# Swaps in a minibinder against a *Thalassiosira oceanica* protein

The target was the cyclic nucleotide-binding domain-containing protein from *Thalassiosira oceanica*.

Target sequence: MIQKRVRKRDAAAINHLAGQYYLGQLGLTKDVPRAIELWIEAAELGSVDAHYKLGDTYYHGDGAQQDKPRGVHHWQEAAMKGDVWSRSCLGLAEYNQGNCKLAVQHWMIAAKMGDEDSLNSIKEMFIDGHATKARYAEALRGYGDAVEEMKSHQREEAKRL

Starting binder: MKGLTKRERLQRKLPDLLIILDMTGDMIKDGINAGKPEAIVQVYPDEYVESLRQAAEVKRKLQ

Modelled complex:
């Protein structure tokens, strides 16, 4: 196996295996410490999903000692590579620190990528007085554009079949 | 929120829900008039319906 050419494929396979150890699937005994080691390796190899999972692990202390700054760092890595769930989690992390303006900024990005949970969070921020009507309207328009973009891609794929 | 009763919280929520209904109603009309794709236009009615449900529930609780 040519090492350089399979690194991205190895990252996905390692990430998948980590998930199996985390849940104890496919004949594996649940082994959360090993799942975390594999996620760290997969993240170093470029797995975006591994960064998301390590974010949950360290921010919430799920299977490891809680380390919120480390969790946020991993979510930032995943979000910069387009992971919508990590972007939404960064919004929640800011909200939990009382930084409602920054929380809305993260959720705006995620909503414009088609994340309904982030759109709903911005609605609640408007109701709570932490976001303007204009911000919520912007989120709703951006969400609509993202939903249309997904459907357009689905239509183009169906034509090519 | 400190110092607000359940009734006072509901009373504060209702005007904002009515603002959302007005806003999404305008967005629906504008989307139709502009010929926007169905997926974009459908998002606005979905939000309108949910906000209407929430507003009706708030009004019921205030009676």
């Amino acid at each position: 196996m040519i090492q350089k050419r399979v690194r991205k494929r190895d990252a996905a396979a390692i990430n998948h295996l980590a998930g199996q150890y985390y849940l104890g699937q496919l004949g594996l005994t649940k082994d959360v410490p090993r799942a975390i080691e594999l996620w760290i390796e997969a993240a170093e190899l470029g797995s975006v999903d591994a960064h998301y999972k390590l974010g949950d692990t360290y921010y919430h202390g799920d299977g490891a000692q809680q380390d919120k700054p480390r969790g946020v760092h991993h979510w930032q890595e995943a979000a910069m590579k387009g992971d919508v769930w990590s972007r939404s989690c960064l919004g929640l992390a800011e909200y939990n620190q009382g930084n409602c303006k920054l929380a809305v900024q993260h959720w705006m990005i995620a909503a414009k990528m088609g994340d309904e949970d982030s759109l709903n969070s911005i609605k609640e921020m408007f109701i709570d007085g932490h976001a303007t009507k204009a911000r919520y309207a912007e989120a709703l328009r951006g969400y609509g554009d993202a939903v249309e973009e997904m459907k357009s891609h689905q239509r183009e794929e169906a034509k090519r079949l | 929120m400190k110092g607000l009763t359940k009734r006072e919280r509901l009373q504060r929520k209702l005007p904002d829900l009515l603002i959302i209904l007005d806003m999404t109603g305008d967005m629906i009309k504008d989307g139709i008039n502009a010929g926007k794709p169905e997926a974009i236009v459908q998002v606005y009615p979905d939000e309108y319906v949910e906000s209407l449900r929430q507003a009706a529930e708030v009004k019921r609780k205030l009676q």

However plausible, the structures and binding effects described here were computed, never measured.

## Round 1

The binder with P15E was predicted to bind far less avidly than the running best, still the starting design. Binder P15, in helix 1, had no stable target contact, and the variant could not be placed reliably. The proline may have mattered for the binder's own shape.

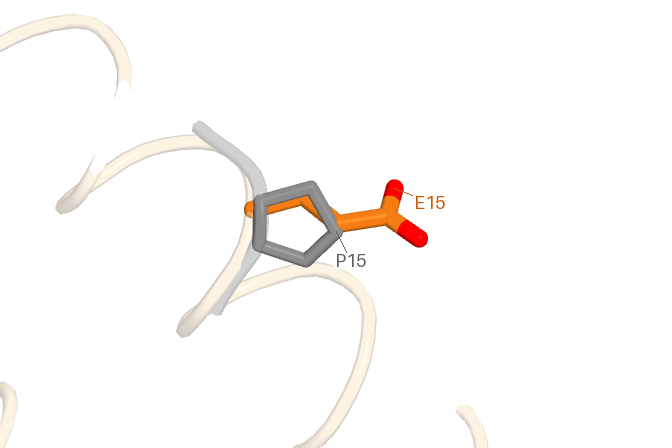
P15E overlaid on the earlier pose, old side chain gray and new orange, with no target residue (blue in later close-ups) near enough to draw. Throughout, dashed lines are the polar contacts of just the one model drawn; the description keeps to bonds found in a majority of the models.

## Round 2

The affinity of the R12Y, E50K, A56Q variant was estimated to be higher, making it the running best. In helix 2, binder E50 had only grazed target K123, whereas K50 formed a salt bridge with target E116. That charge pairing plausibly helped, though it was not tested alone. Positions 12 and 56 had no lasting target contact before or after.

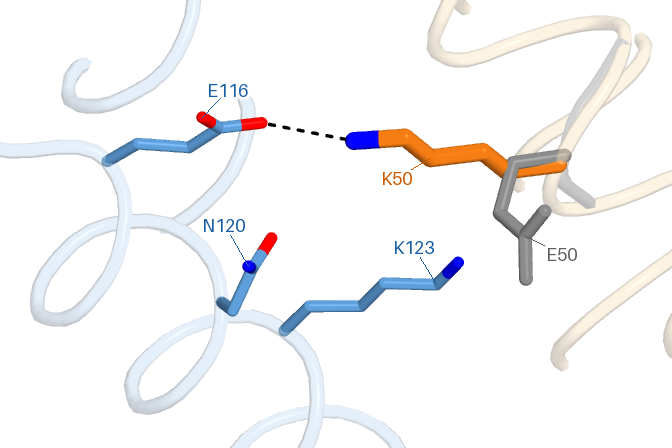
E50K with target E116, N120 and K123.

## Round 3

The binder bearing I19T, M27I and V43L was modelled as sticking far worse than the running best, and had no dependable pose. Binder I19 had rested against target F126 and K133, M27 against target A137 and L140, and V43 against target Y143, G144 and V147. Adding polarity or reshaping side chains could have spoiled any of these largely nonpolar contacts.

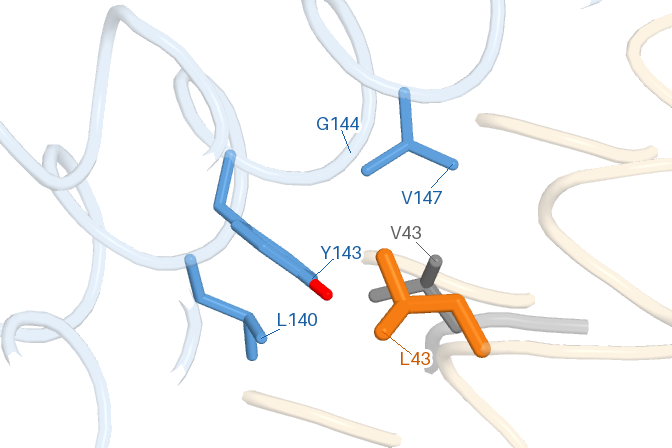
V43L with target L140, Y143, G144 and V147.

## Round 4

D16T was expected to leave binding about as it was, and was not kept. Binder D16 in helix 1 lay against target F126, while threonine touched both F126 and I127. The negative charge seemed dispensable beside this hydrophobic patch.

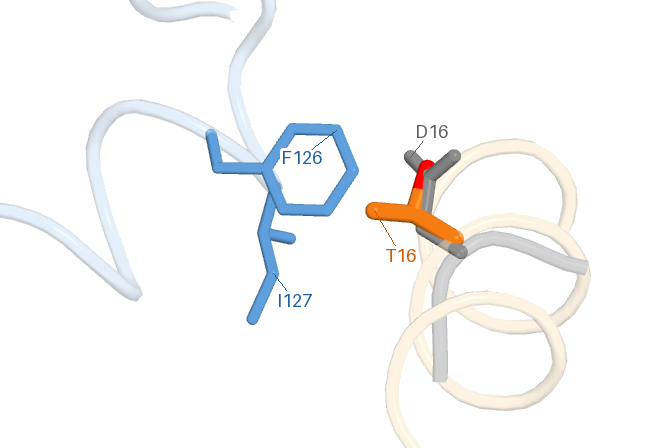
D16T with target F126 and I127.

## Round 5

With I19M, E47M and S51I, the binder was predicted to bind far less avidly than the running best. No convincing pose emerged. Binder E47 had made a salt bridge to target K123, hydrogen-bonded to Y136 and leaned on L140, and binder S51 had hydrogen-bonded to the same lysine. Nonpolar replacements could not supply those bonds, a possible cause alongside the change at I19.

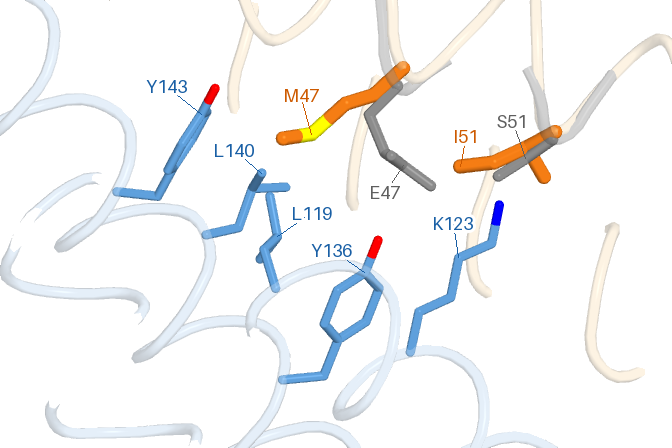
E47M and S51I overlaid on the earlier pose, with target L119, K123, Y136, L140 and Y143.

## Round 6

The R9K, D16Q, E47D variant's estimated affinity fell far below that of the running best, and its placement was uncertain. Binder R9 had made no regular target contact, and D16 had touched target F126. Aspartate kept the charge at 47 but is shorter, so it may have failed to reach target K123 and Y136, although the other swaps could have contributed.

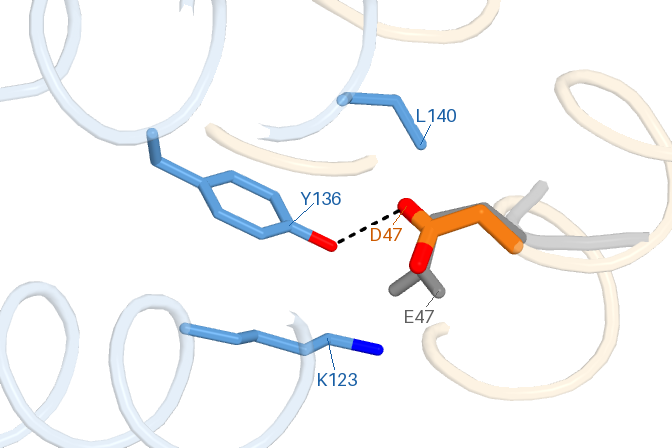
E47D with target K123, Y136 and L140.

## Round 7

The binder bearing I28T stuck far worse than the running best in the prediction, finding no trustworthy pose. Binder I28 in helix 1 had no persistent target contact, so the interface offered no explanation. A smaller, polar side chain perhaps weakened the binder's own packing.

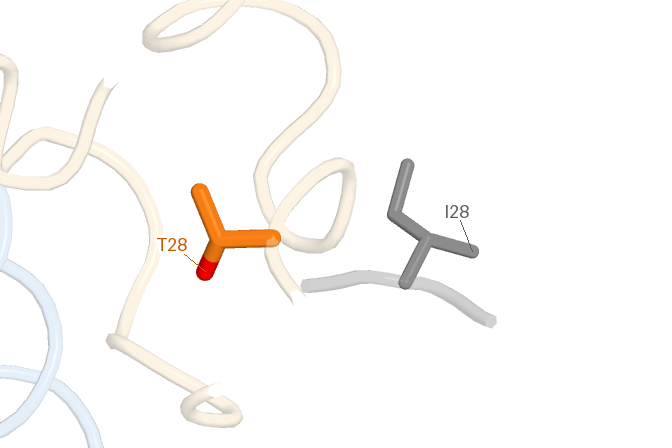
I28T overlaid on the earlier pose, with no target residue close enough to show.

## Round 8

I40R was expected to weaken binding sharply. Binder I40 in helix 2 had sat against target G144 and E148, and the variant could not be docked with confidence. Despite the nearby acid, a long, charged arginine apparently did not suit a spot where the binder lay close over a glycine.

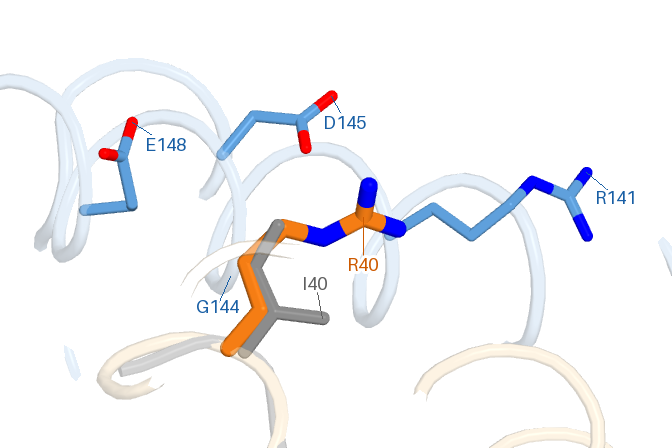
I40R overlaid on the earlier pose, with target R141, G144, D145 and E148.

## Round 9

The binder with I20V, V43I and E47Q was computed to bind less avidly than the running best. Binder V20 still met target K123, F126 and Y136, and I43 kept the valine's partners. Neutral Q47 stayed on target L140 but exchanged its bonds to K123 and Y136 for a hydrogen bond to E116, a likely but unisolated cost. Elsewhere, binder L17 reached target I127 and binder Q54 bonded to target E124, while binder A39 left target E148.

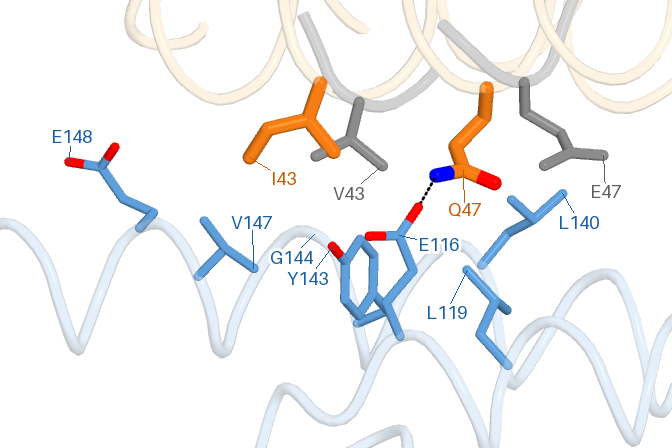
E47Q and V43I with target E116, L140, Y143, G144 and V147.

## Round 10

Affinity for the K13G, I20V, Y44D variant was estimated to be much lower than for the running best, with no credible pose. Binder K13 had touched target I127, and binder Y44 had covered target L140 and R141. Glycine removed a side chain and tends to loosen helices, while aspartate removed an aromatic surface. Either could have added to any cost of shortening I20.

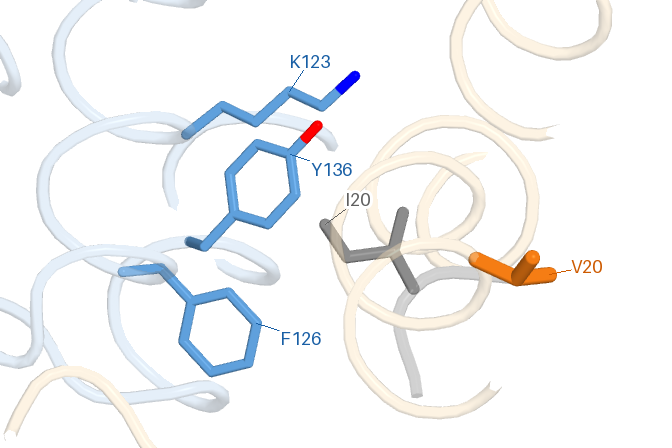
I20V overlaid on the earlier pose, with target K123, F126 and Y136.

## Round 11

The binder bearing P45A was predicted to stick far better and became the running best, retaining the round 2 swaps. Neither residue at 45 made a lasting target contact. Proline lacks the backbone NH for helical hydrogen bonding, so alanine may have steadied helix 2 between the binder's contact residues Y44 and E47.

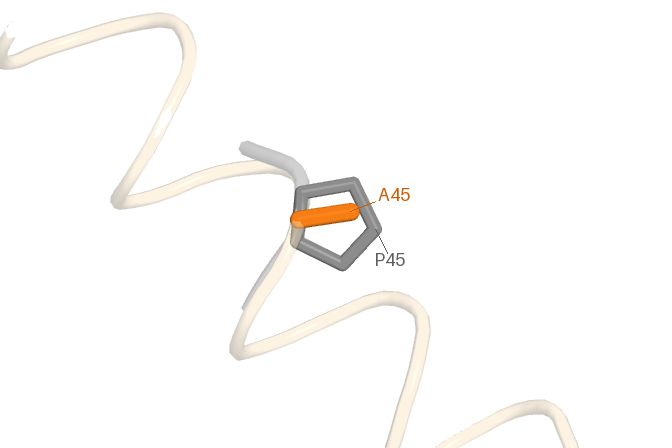
P45A, with no target residue within drawing range.

## Round 12

Together, I19D, V43L and Y44W were expected to weaken binding greatly. Binder D19 formed a salt bridge with target K133 but lost F126. Binder L43 kept the same partners, and W44 stayed on target L140 and R141, adding a hydrogen bond to the L140 backbone. Binder M27 and I40 also picked up target R141 and G144, respectively. Lost hydrophobic cover on F126, or crowding by the larger residues, may have outweighed these additions.

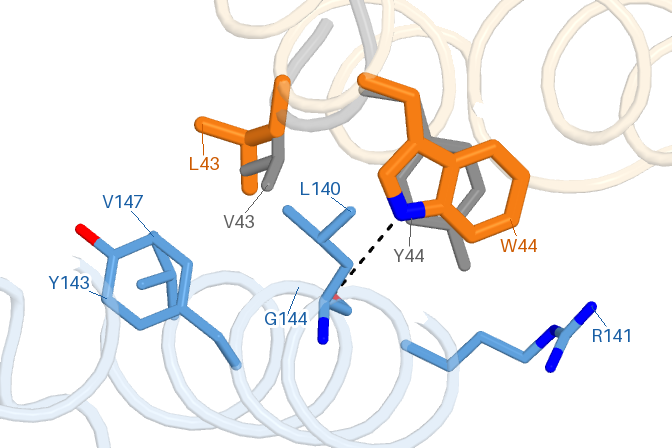
V43L and Y44W with target L140, R141, Y143, G144 and V147.

## Round 13

With K59I, the binder was predicted to bind about as avidly as the running best, which stayed unchanged. Neither side chain at this late helix 2 position engaged the target consistently, which fitted the outcome.

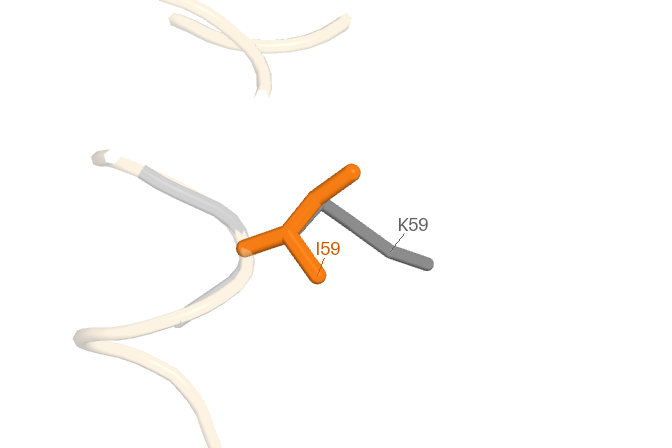
K59I, with no target residue near enough to appear.

## Round 14

The T24V, M27E, I40G variant's affinity was estimated to be far lower than that of the running best. Binder V24 met target L140 more fully than threonine had, and E27 kept L140 while adding a salt bridge to target R141. Binder K36 paired with target D145 and E148, and binder L17 reached target I127.

However, G40 only brushed target E148, and packing was lost between binder P37, Y44 and E47 and target E148, R141 and Y136, respectively. The new salt bridges seemingly could not make up for a looser fit.

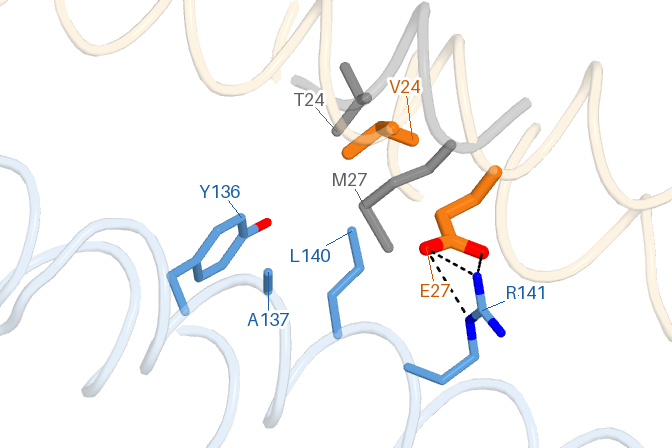
M27E and T24V with target Y136, A137, L140 and R141.

## Round 15

The binder bearing G31A was modelled as sticking about as well as the running best, and the swap was dropped. This helix 1 position had no steady partner on the target either way, and the extra methyl group seemed tolerated.

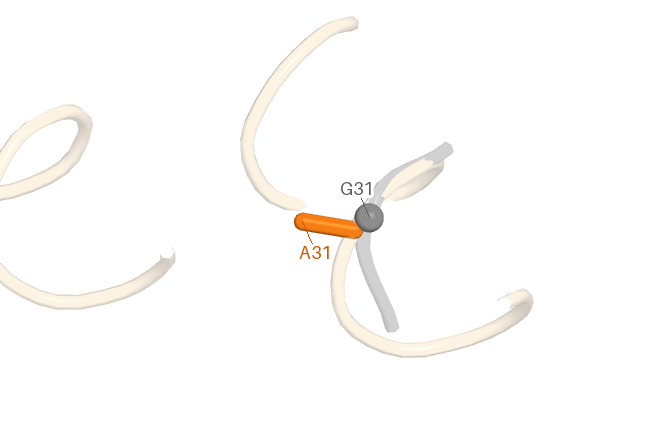
G31A, with no target residue close enough to draw.

## Round 16

K6R was expected to leave binding essentially unchanged, and was not carried forward. It preserved a positive charge early in helix 1, where neither residue held a contact with the target.

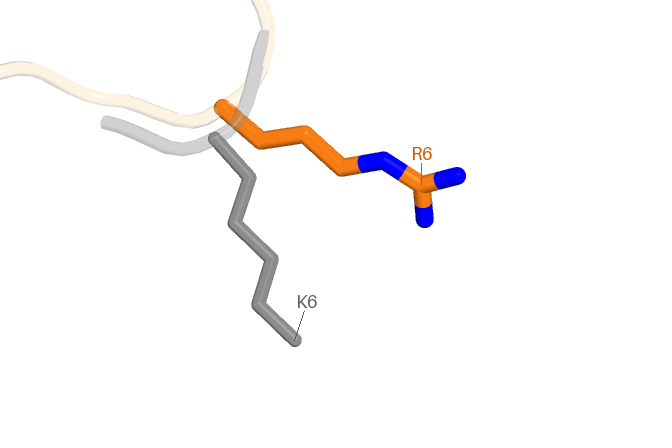
K6R, with no target residue in range.

## Round 17

The binder with A39S, I40V and E47R was predicted to bind much less avidly than the running best, and its pose was unresolved. Binder A39 had skimmed target E148 and K151, and I40 had rested on E148. Arginine at 47 would put a positive charge beside target K123, so repulsion was a plausible cause, though the other swaps were not separated from it.

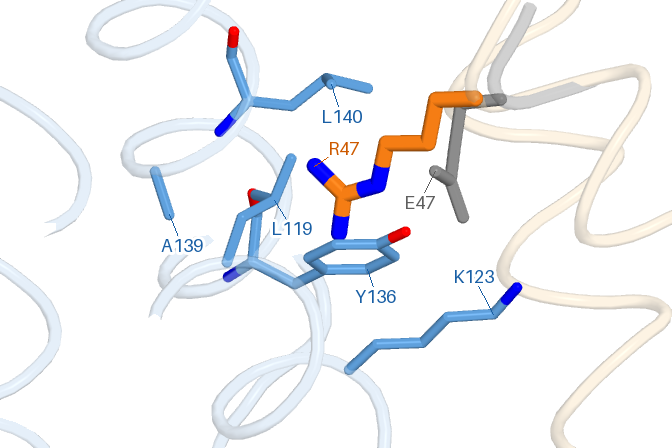
E47R overlaid on the earlier pose, with target L119, K123, Y136, A139 and L140.

## Round 18

The estimated affinity of the I20M, M23G, I40F variant was far below that of the running best, and no reliable complex was found. Binder I20 had nestled among target K123, F126, I127 and Y136, and binder M23 against target K133, Y136 and A137. Glycine may have left a gap, while methionine at 20 or a bulky ring at 40 may have fitted poorly.

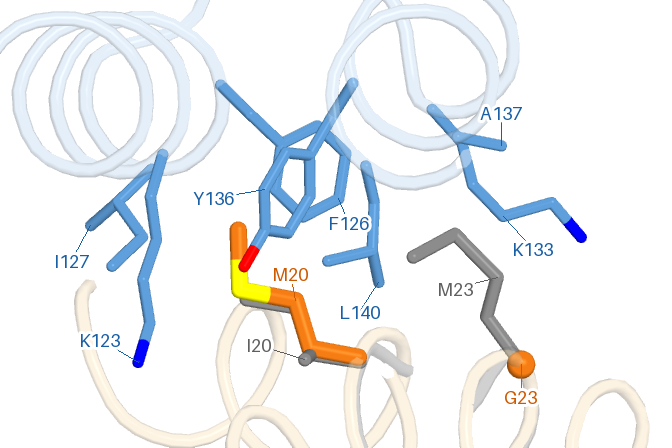
I20M and M23G overlaid on the earlier pose, with target K123, F126, I127, K133, Y136, A137 and L140.

## Round 19

The binder bearing I19L, Y44F and E47K was computed to stick far worse than the running best, and lacked a well-defined pose. The first two swaps kept hydrophobic groups where the binder had met target F126 and L140. The charge reversal at 47, opposite target K123, was the likeliest cause, though not isolated.

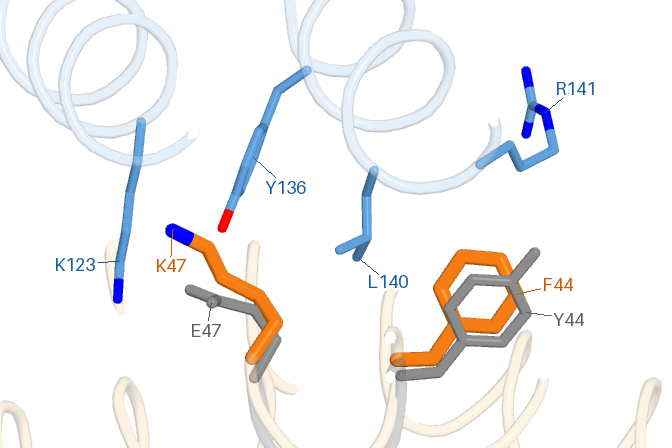
E47K and Y44F overlaid on the earlier pose, with target K123, Y136, L140 and R141.

## The best design and what the target favored

The best design came from round 11 and carried R12Y, P45A, E50K and A56Q. It had a confidently modelled interface and was predicted to bind far better than the start.

Final binder: MKGLTKRERLQYKLPDLLIILDMTGDMIKDGINAGKPEAIVQVYADEYVKSLRQAQEVKRKLQ

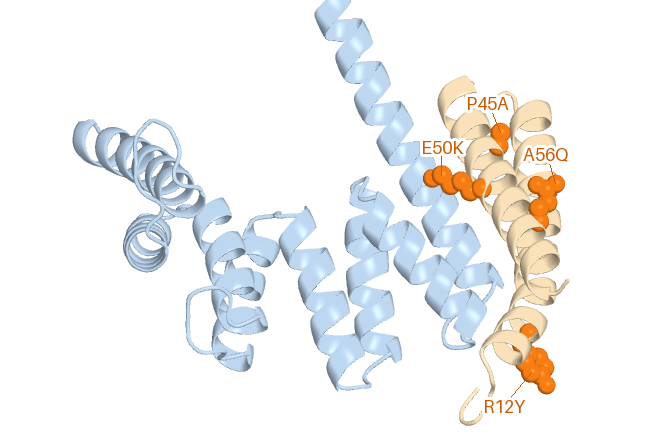
The final complex, with the target pale blue, the binder pale orange and side chains changed from the start as orange spheres.

The predictions favored hydrophobic side chains along the target's helical face. Binder I19, I20 and M23 covered the patch around target F126 and Y136, while binder M27 and aromatic Y44 covered target L140. Compact V43 and I40 lay along the stretch from target Y143 to E148.

They also favored glutamate at binder 47, bonded to target K123 and Y136, with binder S51 and Q54 accepting hydrogen bonds from that lysine and binder K50 paired with target E116. Every variant replacing E47 fared worse, though each carried other swaps.

Away from the interface, the models preferred alanine to proline at binder 45, yet disfavored P15E and I28T, so residues without target contacts were not automatically free to change. The predictions argued against arginine at 40, a positive charge at 47, glycine at contact positions, and trading close packing for extra salt bridges.